User: The target is an ArnR1-like winged helix-turn-helix domain-containing protein from the TACK group.

Target sequence: MWWRLLKFKRSYYEIIYDILRFCVKPRRISGIAQHCNLNTVNAKKYLEELTRKGLIKKIDDSYITSEKGFEYLKAFEEFYRLLFA

Starting antibody Fv, with the heavy chain (HC) and light chain (LC) each numbered sequentially: VH: DVQLQESGPSLVKPSQTLSLTCSVTGDSVTSRGRSWIRKFPGNRLEYMGYVKLDGDTVYNPSLKSRISITRDTSKNQYYLDLNSVTTEDTATYYCANYQLEYWGQGTLVTVSA VL: DIVLTQSPATLSVTPGNSVSLSCRASQSVSFFLHWYQQKSHESPRLLIKFAEYLASGIPSRFSGSGSGTDFTLSINSVETEDFGMYFCQQSFGSIGTFGGGTKLEIK

Modelled complex:
């Protein structure tokens, strides 16, 4: 992700993007925490909120980005293109 | 197992409305976005539009106000209506989920006088 | 509209050899690029989703790569059942679009 390369602190929305982007394939919470550079407590908080908003689905012990979650990813990409292009 | 099946007429006269049904089995029609795609002679594929989980629709601008996609949760079906057809609407019509993972078998519709 | 240009239009290959198919987008589609196979008289079959993820039930000889505007479908050691049409499709725009296809045929 480009904001990681710039070494700036991530906003809440960038963390959501990182989680949803990683979960286009089914992922467990430990993998999500590691990939997104979160501790497990914070990762769980994000995942509970994203599930409640319908942006991610929990299936057994795995998380997968929903159709609404893909809309978030595309909207975020367009926002960043307009802002930083 | 998820299955999609198109049904409807194979021949439609110009200026009429083309109406197709997609029957969904193994999945609820409201659990995924639902799409219509067509393939013209010459292997050109066109994404016609889809209905979202919440019932909102997104249509290809090239079809403008001619297209309508609706669903019936009690029958577990969704529908394509394409108004004012011409011979250029002759194609094989497919139903599929929004992410195009599951496709129906396709139905050839010929528009001819 | 986001235009997807596939090349080559036709690719002749001897079974056992490997091939790569190209899809170029007229503007960035990020990773929202998917690959389909369609054989004569069949519906399209999803092979690769989101540029690189193998769809369920698809043999591992298929792989995808790329991001932005440049994408590649690779088939390692082509088998006789692999001959047919291959399409790329983008889902980044509000309405997806398809490439014109590459025909994979026996040499």
């Amino acid at each position: 992700m480009w904001w990681r390369l710039l070494k700036f602190k991530r906003s809440y929305y960038e963390i959501i993007y990182d989680i949803l982007r990683f979960c286009v394939k089914p992922r467990r919470i430990s993998g999500i925490a590691q990939h997104c550079n979160l501790n497990t407590v914070n990762a769980k908080k994000y995942l509970e909120e994203l599930t409640r908003k319908g942006l991610i689905k929990k299936i057994d012990d795995s998380y997968i980005t929903s159709e609404k979650g893909f809309e978030y990813l595309k909207a975020f990409e367009e926002f960043y293109r307009l802002l930083f292009a | 197992d998820v299955q999609l099946q198109e049904s409807g007429p194979s021949l439609v006269k110009p200026s009429q409305t083309l109406s197709l049904t997609c029957s969904v089995t193994g999945d609820s029609v409201t659990s995924r976005g639902r799409s219509w795609i067509r393939k013209f002679p010459g292997n050109r594929l066109e994404y016609m539009g889809y209905v979202k989980l919440d019932g909102d629709t997104v249509y290809n601008p090239s079809l403008k106000s001619r297209i309508s996609i609706t669903r019936d949760t009690s029958k577990n079906q969704y529908y394509l209506d394409l108004n004012s057809v011409t011979t250029e609407d002759t194609a094989t019509y497919y139903c599929a989920n929004y992410q195009l993972e599951y496709w129906g078998q396709g139905t050839l519709v010929t528009v001819s006088a | 509209d986001i235009v997807l240009t596939q090349s080559p239009a036709t690719l002749s290959v001897t079974p056992g050899n490997s091939v790569s198919l190209s899809c170029r987008a007229s503007q960035s589609v990020s990773f929202f690029l998917h690959w389909y196979q369609q054989k004569s008289h069949e519906s399209p079959r999803l092979l690769i989703k989101f540029a690189e993820y193998l769809a369920s039930g698809i043999p591992s000889r298929f792989s995808g790569s790329g991001s932005g505007t440049d994408f590649t479908l690779s088939i390692n050691s082509v088998e006789t059942e692999d001959f047919g049409m291959y399409f790329c499709q983008q889902s980044f725009g509000s309405i997806g679009t398809f490439g014109g296809g590459t025909k994979l045929e026996i040499k």

Expert: All structures and binding effects here are computed rather than measured, so they may be mistaken.

User: Would swapping the starting design for the LC Ser91→Arg variant improve our hit?

Expert: No, a large predicted setback. In CDR-L3, Ser91 hydrogen-bonds through its backbone to target Lys74, whereas the Arg variant cannot be placed reliably on the target. A long, positive side chain may be both crowded and repelled near that lysine.

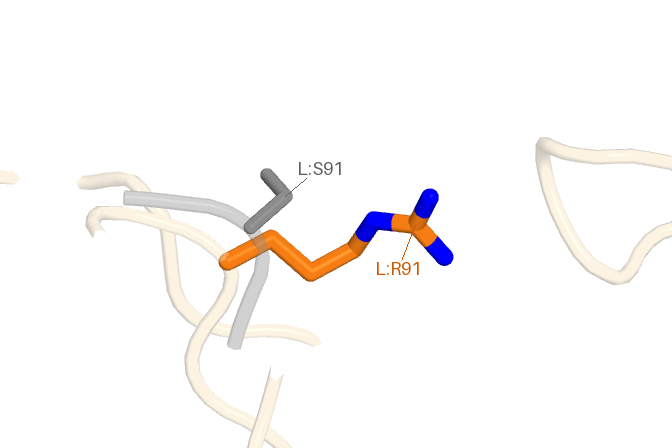
LC Ser91→Arg, with the old side chain gray and the new one orange; target residues, blue in close-ups, are too distant to appear here. The close-ups each come from a single predicted structure, whose polar contacts are dashed; only those that persist from model to model count as bonds in the text.

User: Is HC Arg32→Asn tolerated without loss of affinity?

Expert: Yes, with predicted affinity about unchanged. This CDR-H1 arginine only grazes target Glu67, and Asn makes no lasting contact. Hydrogen bonds from HC Gly33 to target Glu67 and HC Tyr98 to target Lys74 disappear. Meanwhile, HC Gln99 bonds to target Glu67, and LC Ser30 and Phe31 settle against target Glu77 and Leu73, respectively. These shifts may cancel out. The starting design remains the current lead.

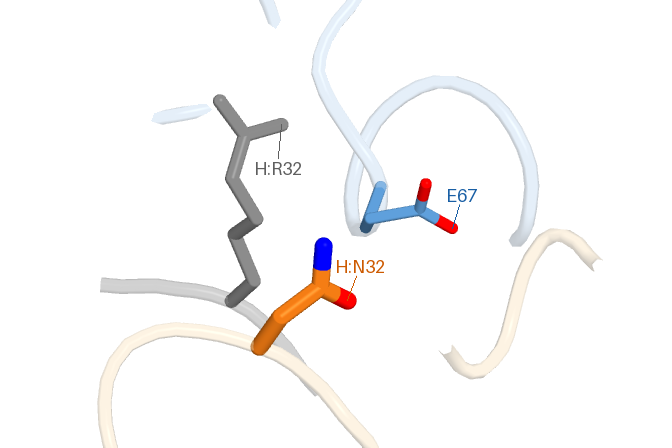
HC Arg32→Asn beside target Glu67.

User: After LC Ser30→Gly, how well does this binder bind?

Expert: Less well than before, the prediction says. Ser30 in CDR-L1 hydrogen-bonds to target Glu77, which Gly hardly reaches. Removing a hydroxyl suited to that carboxylate is the likely cost.

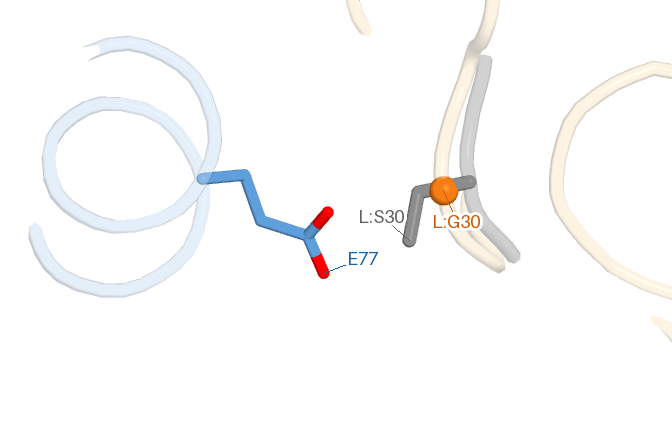
LC Ser30→Gly beside target Glu77.

User: Would a variant with LC Phe31→Leu and LC Gly93→Ile improve on the current lead?

Expert: No, it is predicted to be a major setback. Phe31 in CDR-L1 lies against target Arg21 and Val24, and Gly93 in CDR-L3 skims target Lys74. With both replaced, no dependable binding arrangement emerges. Losing the ring or crowding the loop could be responsible, and the pair cannot tell us which.

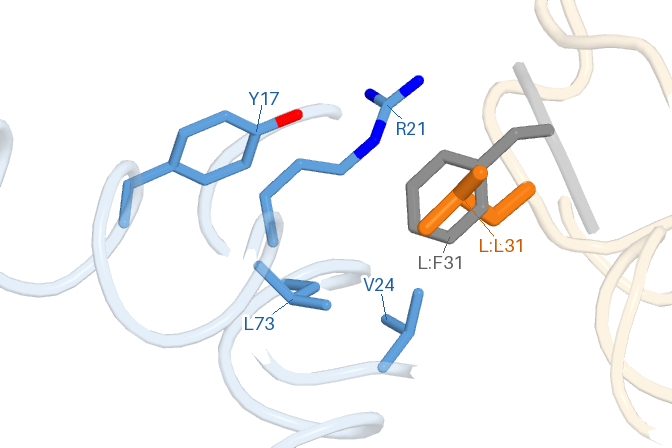
LC Phe31→Leu with target Tyr17, Arg21, Val24 and Leu73.

User: Does affinity survive LC Tyr53→Ile?

Expert: Yes, and predicted affinity even improves. In CDR-L2, Tyr53 rests on target Val24 and the neighboring loop residue Lys25. Ile keeps the Lys25 contact. A compact hydrophobic group may fit the hydrocarbon part of that lysine better, though the contacts alone do not explain the gain. This variant becomes the current lead.

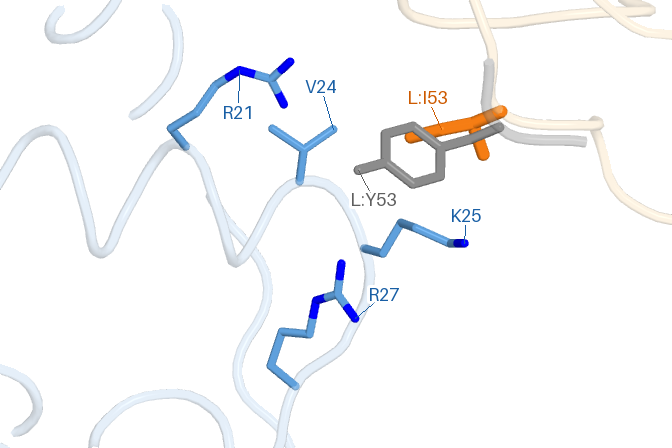
LC Tyr53→Ile with target Arg21, Val24, Lys25 and Arg27.

User: How well does the binder do after LC Phe92→Lys?

Expert: It is expected to bind far less well. The CDR-L3 phenylalanine lies across target Lys74 and Glu77, which sit on the same helix. With Lys, the modelled complex becomes uncertain. A possible pairing with the glutamate apparently cannot make up for losing the ring and bringing positive charge near target Lys74.

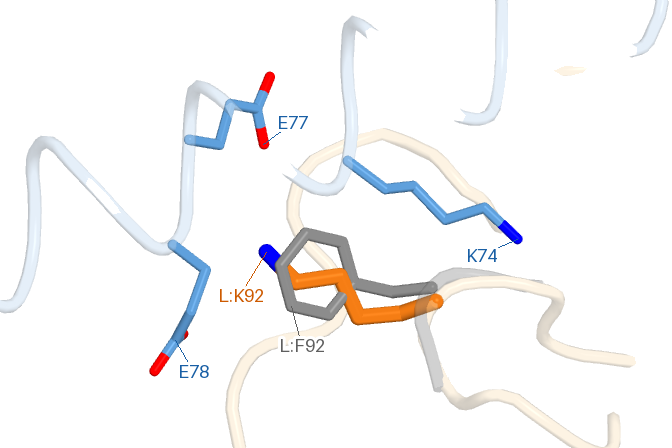
LC Phe92→Lys with target Lys74, Glu77 and Glu78.

User: Would moving to the LC Phe32→Gly variant improve our hit?

Expert: No, the prediction is a severe setback. Phe32 in CDR-L1 presses against target Phe70 and Lys74, and the Gly variant finds no convincing position on the target. Deleting the ring probably leaves a gap over a nonpolar part of the helix.

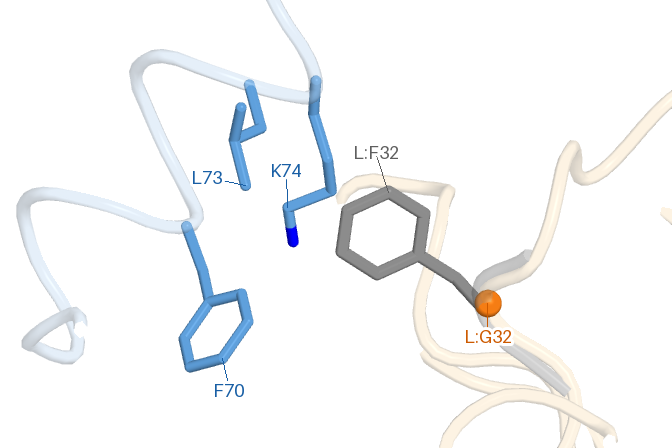
LC Phe32→Gly, laid onto the earlier design's pose, with target Phe70, Leu73 and Lys74.

User: Is LC Gly93→Gln tolerated without loss of affinity?

Expert: No, predicted affinity falls. Gly93 lightly brushes target Lys74, and Gln forms no persistent contact. So small a contact change explains little, but CDR-L3 may need glycine's backbone freedom here. That would also fit the earlier variant containing Ile93.

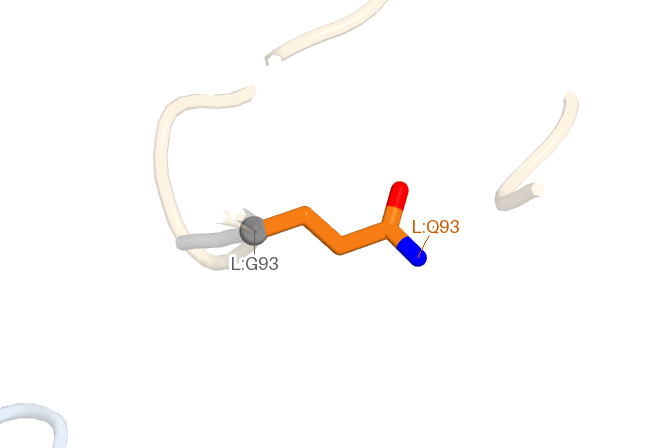
LC Gly93→Gln, with no target residue near enough to draw.

User: After HC Leu53→Phe together with LC Phe32→Leu, how well does it bind?

Expert: Much less well, according to the prediction. HC Leu53 in CDR-H2 contacts target Glu67, while LC Phe32 covers target Phe70 and Lys74. The double variant yields no trustworthy complex. The Gly32 result makes the missing LC ring a suspect, but added bulk on the HC could also contribute.

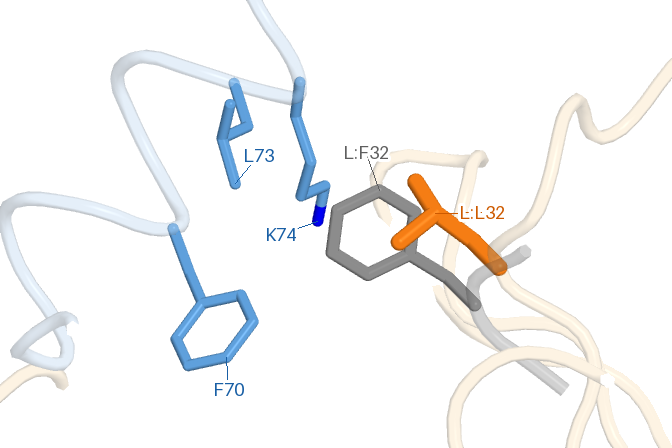
LC Phe32→Leu with target Phe70, Leu73 and Lys74.

User: Would swapping the current lead for the LC Phe92→Trp variant be an improvement?

Expert: Yes, a predicted improvement. Trp retains the packing on target Lys74 and Glu77 and adds a backbone hydrogen bond to that lysine, although HC Tyr98 loses its own bond to it. The broader ring plausibly covers the hydrocarbon portions of both target side chains better. The current lead now carries LC Ile53 and Trp92.

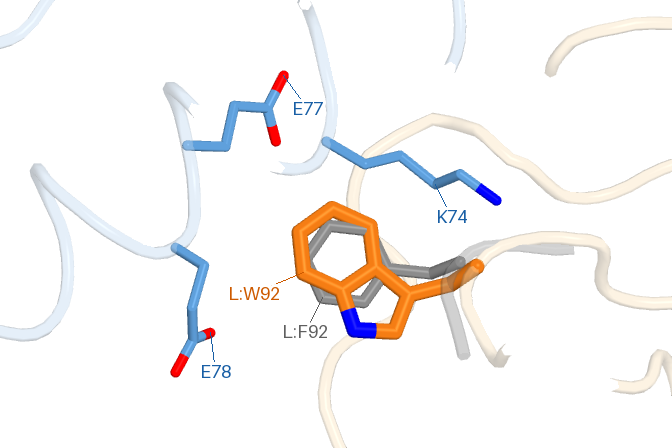
LC Phe92→Trp with target Lys74, Glu77 and Glu78.

User: Are HC Gly33→Ser and HC Leu53→Ala tolerated together?

Expert: Yes, and affinity is even expected to rise. In CDR-H1, Ser33 keeps glycine's backbone hydrogen bond to target Glu67 and adds one from its side chain. Leu53, only marginally touching that glutamate in the current lead, gives way to an Ala with no regular contact. The new hydroxyl is an appealing explanation, but neither replacement is isolated. Both join the current lead.

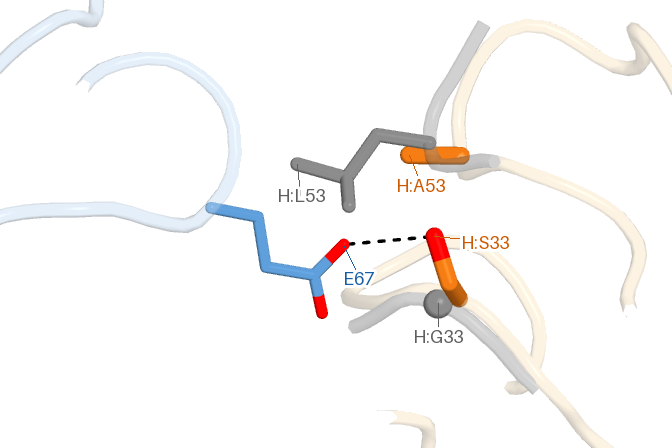
HC Gly33→Ser and HC Leu53→Ala near target Glu67.

User: After HC Asp56→Gly, how well does this binder bind?

Expert: About as well as before, by prediction. Neither residue at this CDR-H2 position consistently reaches the target, so the charge probably matters little. The current lead keeps Asp56.

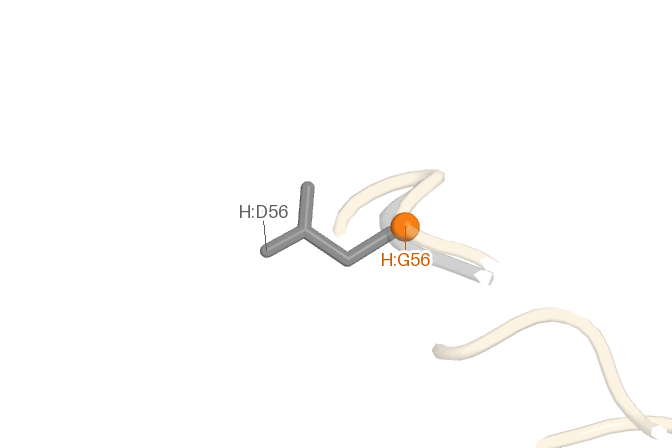
HC Asp56→Gly, with no target residue within drawing range.

User: Would the HC Ala53→Ile variant improve our hit?

Expert: No, it is predicted to be a lateral change. Ala stays clear of the target, and Ile just grazes target Glu67. Extra hydrocarbon at the rim seems to offer that acidic residue little. Ala53 stays.

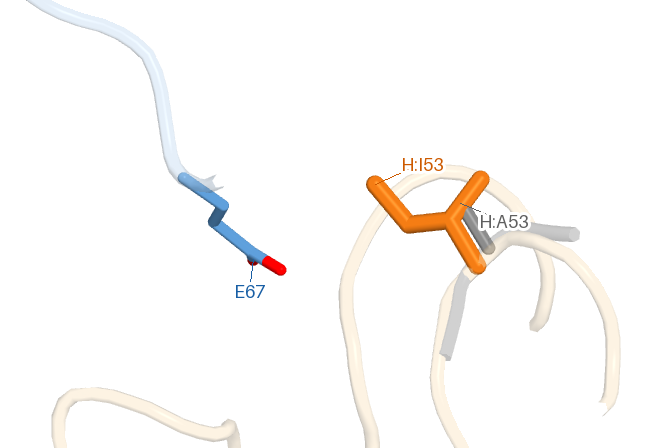
HC Ala53→Ile near target Glu67.

User: Can the binder take HC Arg32→Lys with LC Ser30→Ala without losing affinity?

Expert: No, affinity is predicted to drop. HC Lys32, like Arg, makes only glancing contact with target Glu67. LC Ala30 leans on target Glu77 but cannot supply serine's hydrogen bond, and LC Phe31 loses contact with target Val24. The missing hydroxyl fits the Gly30 result, although the HC replacement may share the cost.

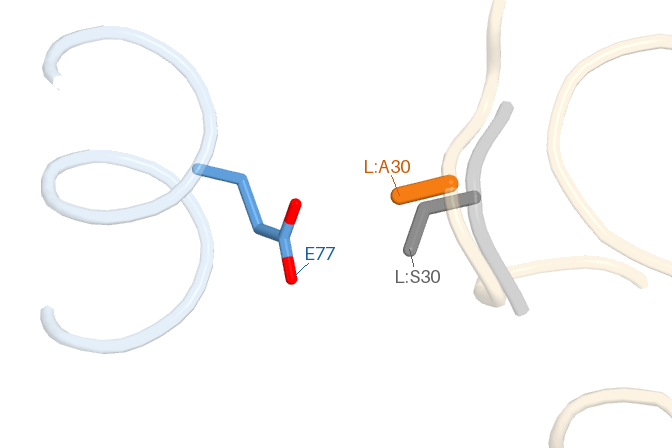
LC Ser30→Ala beside target Glu77.

User: How well does it bind after LC Trp92→Leu?

Expert: Far less well than the current lead, the prediction indicates. Leu still rests on target Lys74 and Glu77, but neighboring LC Phe32 shifts from target Phe70 to Leu73. Hydrophobicity alone seems insufficient at position 92, where a flat ring may also help seat Phe32.

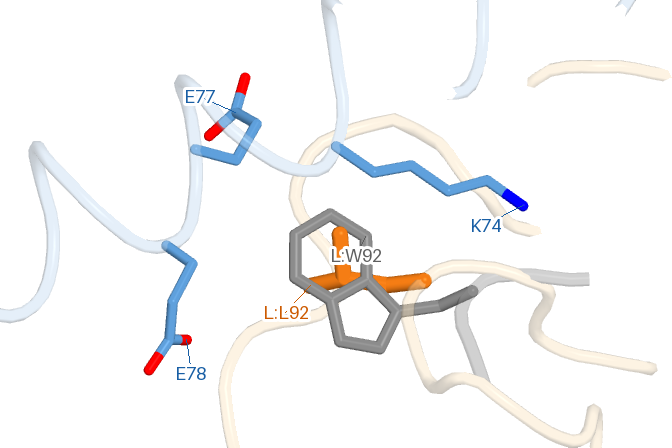
LC Trp92→Leu with target Lys74, Glu77 and Glu78.

User: Would exchanging the current lead for the LC Trp92→Gly variant help?

Expert: No, it is a large setback in the prediction. The packing on target Lys74 and Glu77 dwindles to a faint touch on the lysine, and LC Phe32 again leaves target Phe70. HC Tyr98 regains its hydrogen bond to target Lys74, apparently too little compensation. Together with Lys and Leu, this suggests that position 92 needs an aromatic ring.

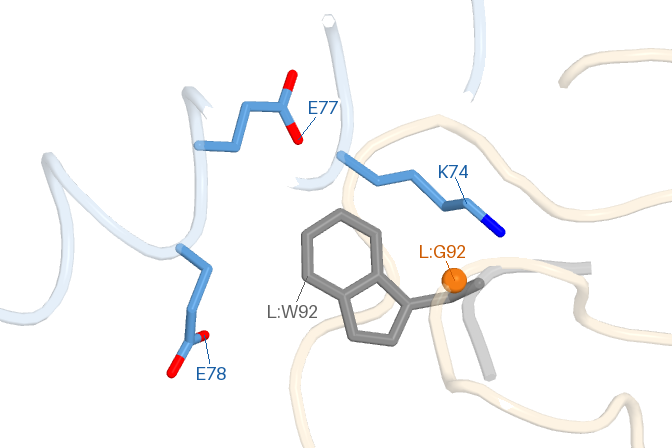
LC Trp92→Gly with target Lys74, Glu77 and Glu78.

User: Is LC Phe31→Glu tolerated without loss of affinity?

Expert: No, much of the predicted affinity is lost. Glu trades the ring's packing on target Arg21 and Val24 for a salt bridge with the arginine. LC Phe32 also slips off target Phe70, while HC Gln99 comes into contact with it. An exposed charge pair probably cannot replace nonpolar coverage of this patch.

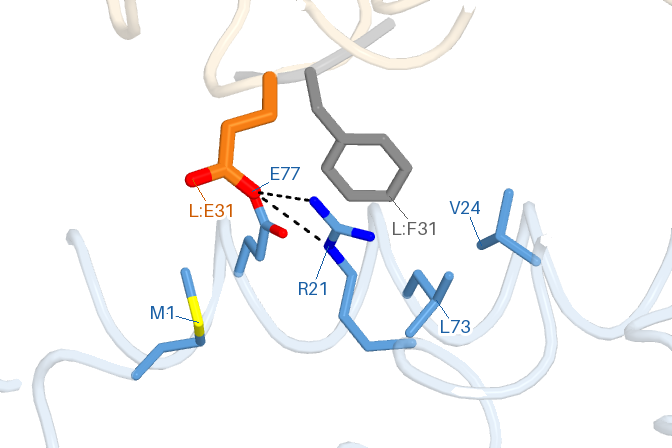
LC Phe31→Glu with target Arg21, Val24, Leu73 and Glu77.

User: After HC Tyr98→Trp, how well does this binder bind?

Expert: It is expected to bind about as well as before. Tyr98 in CDR-H3 lies against target Glu67, and Trp extends that contact to target Ser66 and Phe70. The contacts do not reveal why the wider footprint brings no gain. Tyr98 is retained.

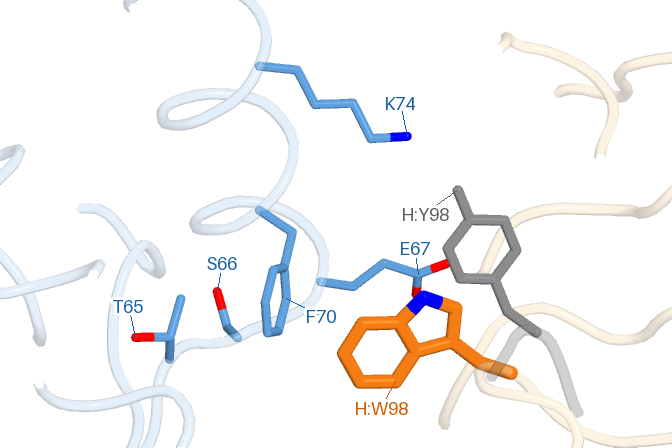
HC Tyr98→Trp with target Thr65, Ser66, Glu67, Phe70 and Lys74.

User: Which design is best overall, and what does this target want from a binder?

Expert: The best combines LC Tyr53→Ile, LC Phe92→Trp, HC Gly33→Ser and HC Leu53→Ala. It has a confidently modelled interface and is predicted to bind far better than the starting design.

Its sequence is: VH: DVQLQESGPSLVKPSQTLSLTCSVTGDSVTSRSRSWIRKFPGNRLEYMGYVKADGDTVYNPSLKSRISITRDTSKNQYYLDLNSVTTEDTATYYCANYQLEYWGQGTLVTVSA VL: DIVLTQSPATLSVTPGNSVSLSCRASQSVSFFLHWYQQKSHESPRLLIKFAEILASGIPSRFSGSGSGTDFTLSINSVETEDFGMYFCQQSWGSIGTFGGGTKLEIK

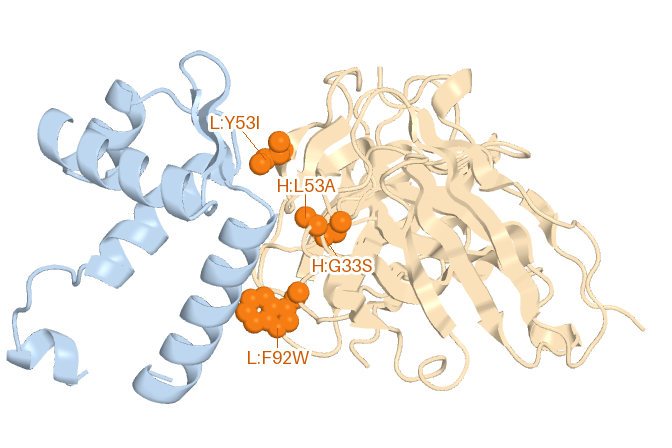
The whole final complex, with the target pale blue, the binder pale orange and side chains that differ from the start as orange spheres.

The predictions favor aromatic coverage of the target's helical surface, including the hydrocarbon parts of its charged residues. LC Phe31 covers target Arg21 and Val24, LC Phe32 covers target Phe70 and Lys74, and LC position 92 covers target Lys74 and Glu77, with Trp preferred over Phe. LC Phe50, never varied, spans target Val24 and Phe70. At LC position 53, compact Ile is favored over Tyr, and in the final model it contacts target Val24 as well as Lys25.

Around these, the favored design places polar partners by the target's charges: LC Ser30 at Glu77, the backbone of LC Ser91 at Lys74, HC Ser33 at Glu67, and the untested HC Lys52 in a salt bridge with Glu71. HC position 98 accepts Tyr or Trp against target Glu67, and HC positions 32, 53 and 56 show some latitude.

The predictions argue against replacing the rings at LC positions 31, 32 and 92 with small, aliphatic or charged residues, even when a salt bridge results. They also disfavor removing the LC Ser30 hydroxyl, putting Arg at LC position 91, or enlarging LC Gly93.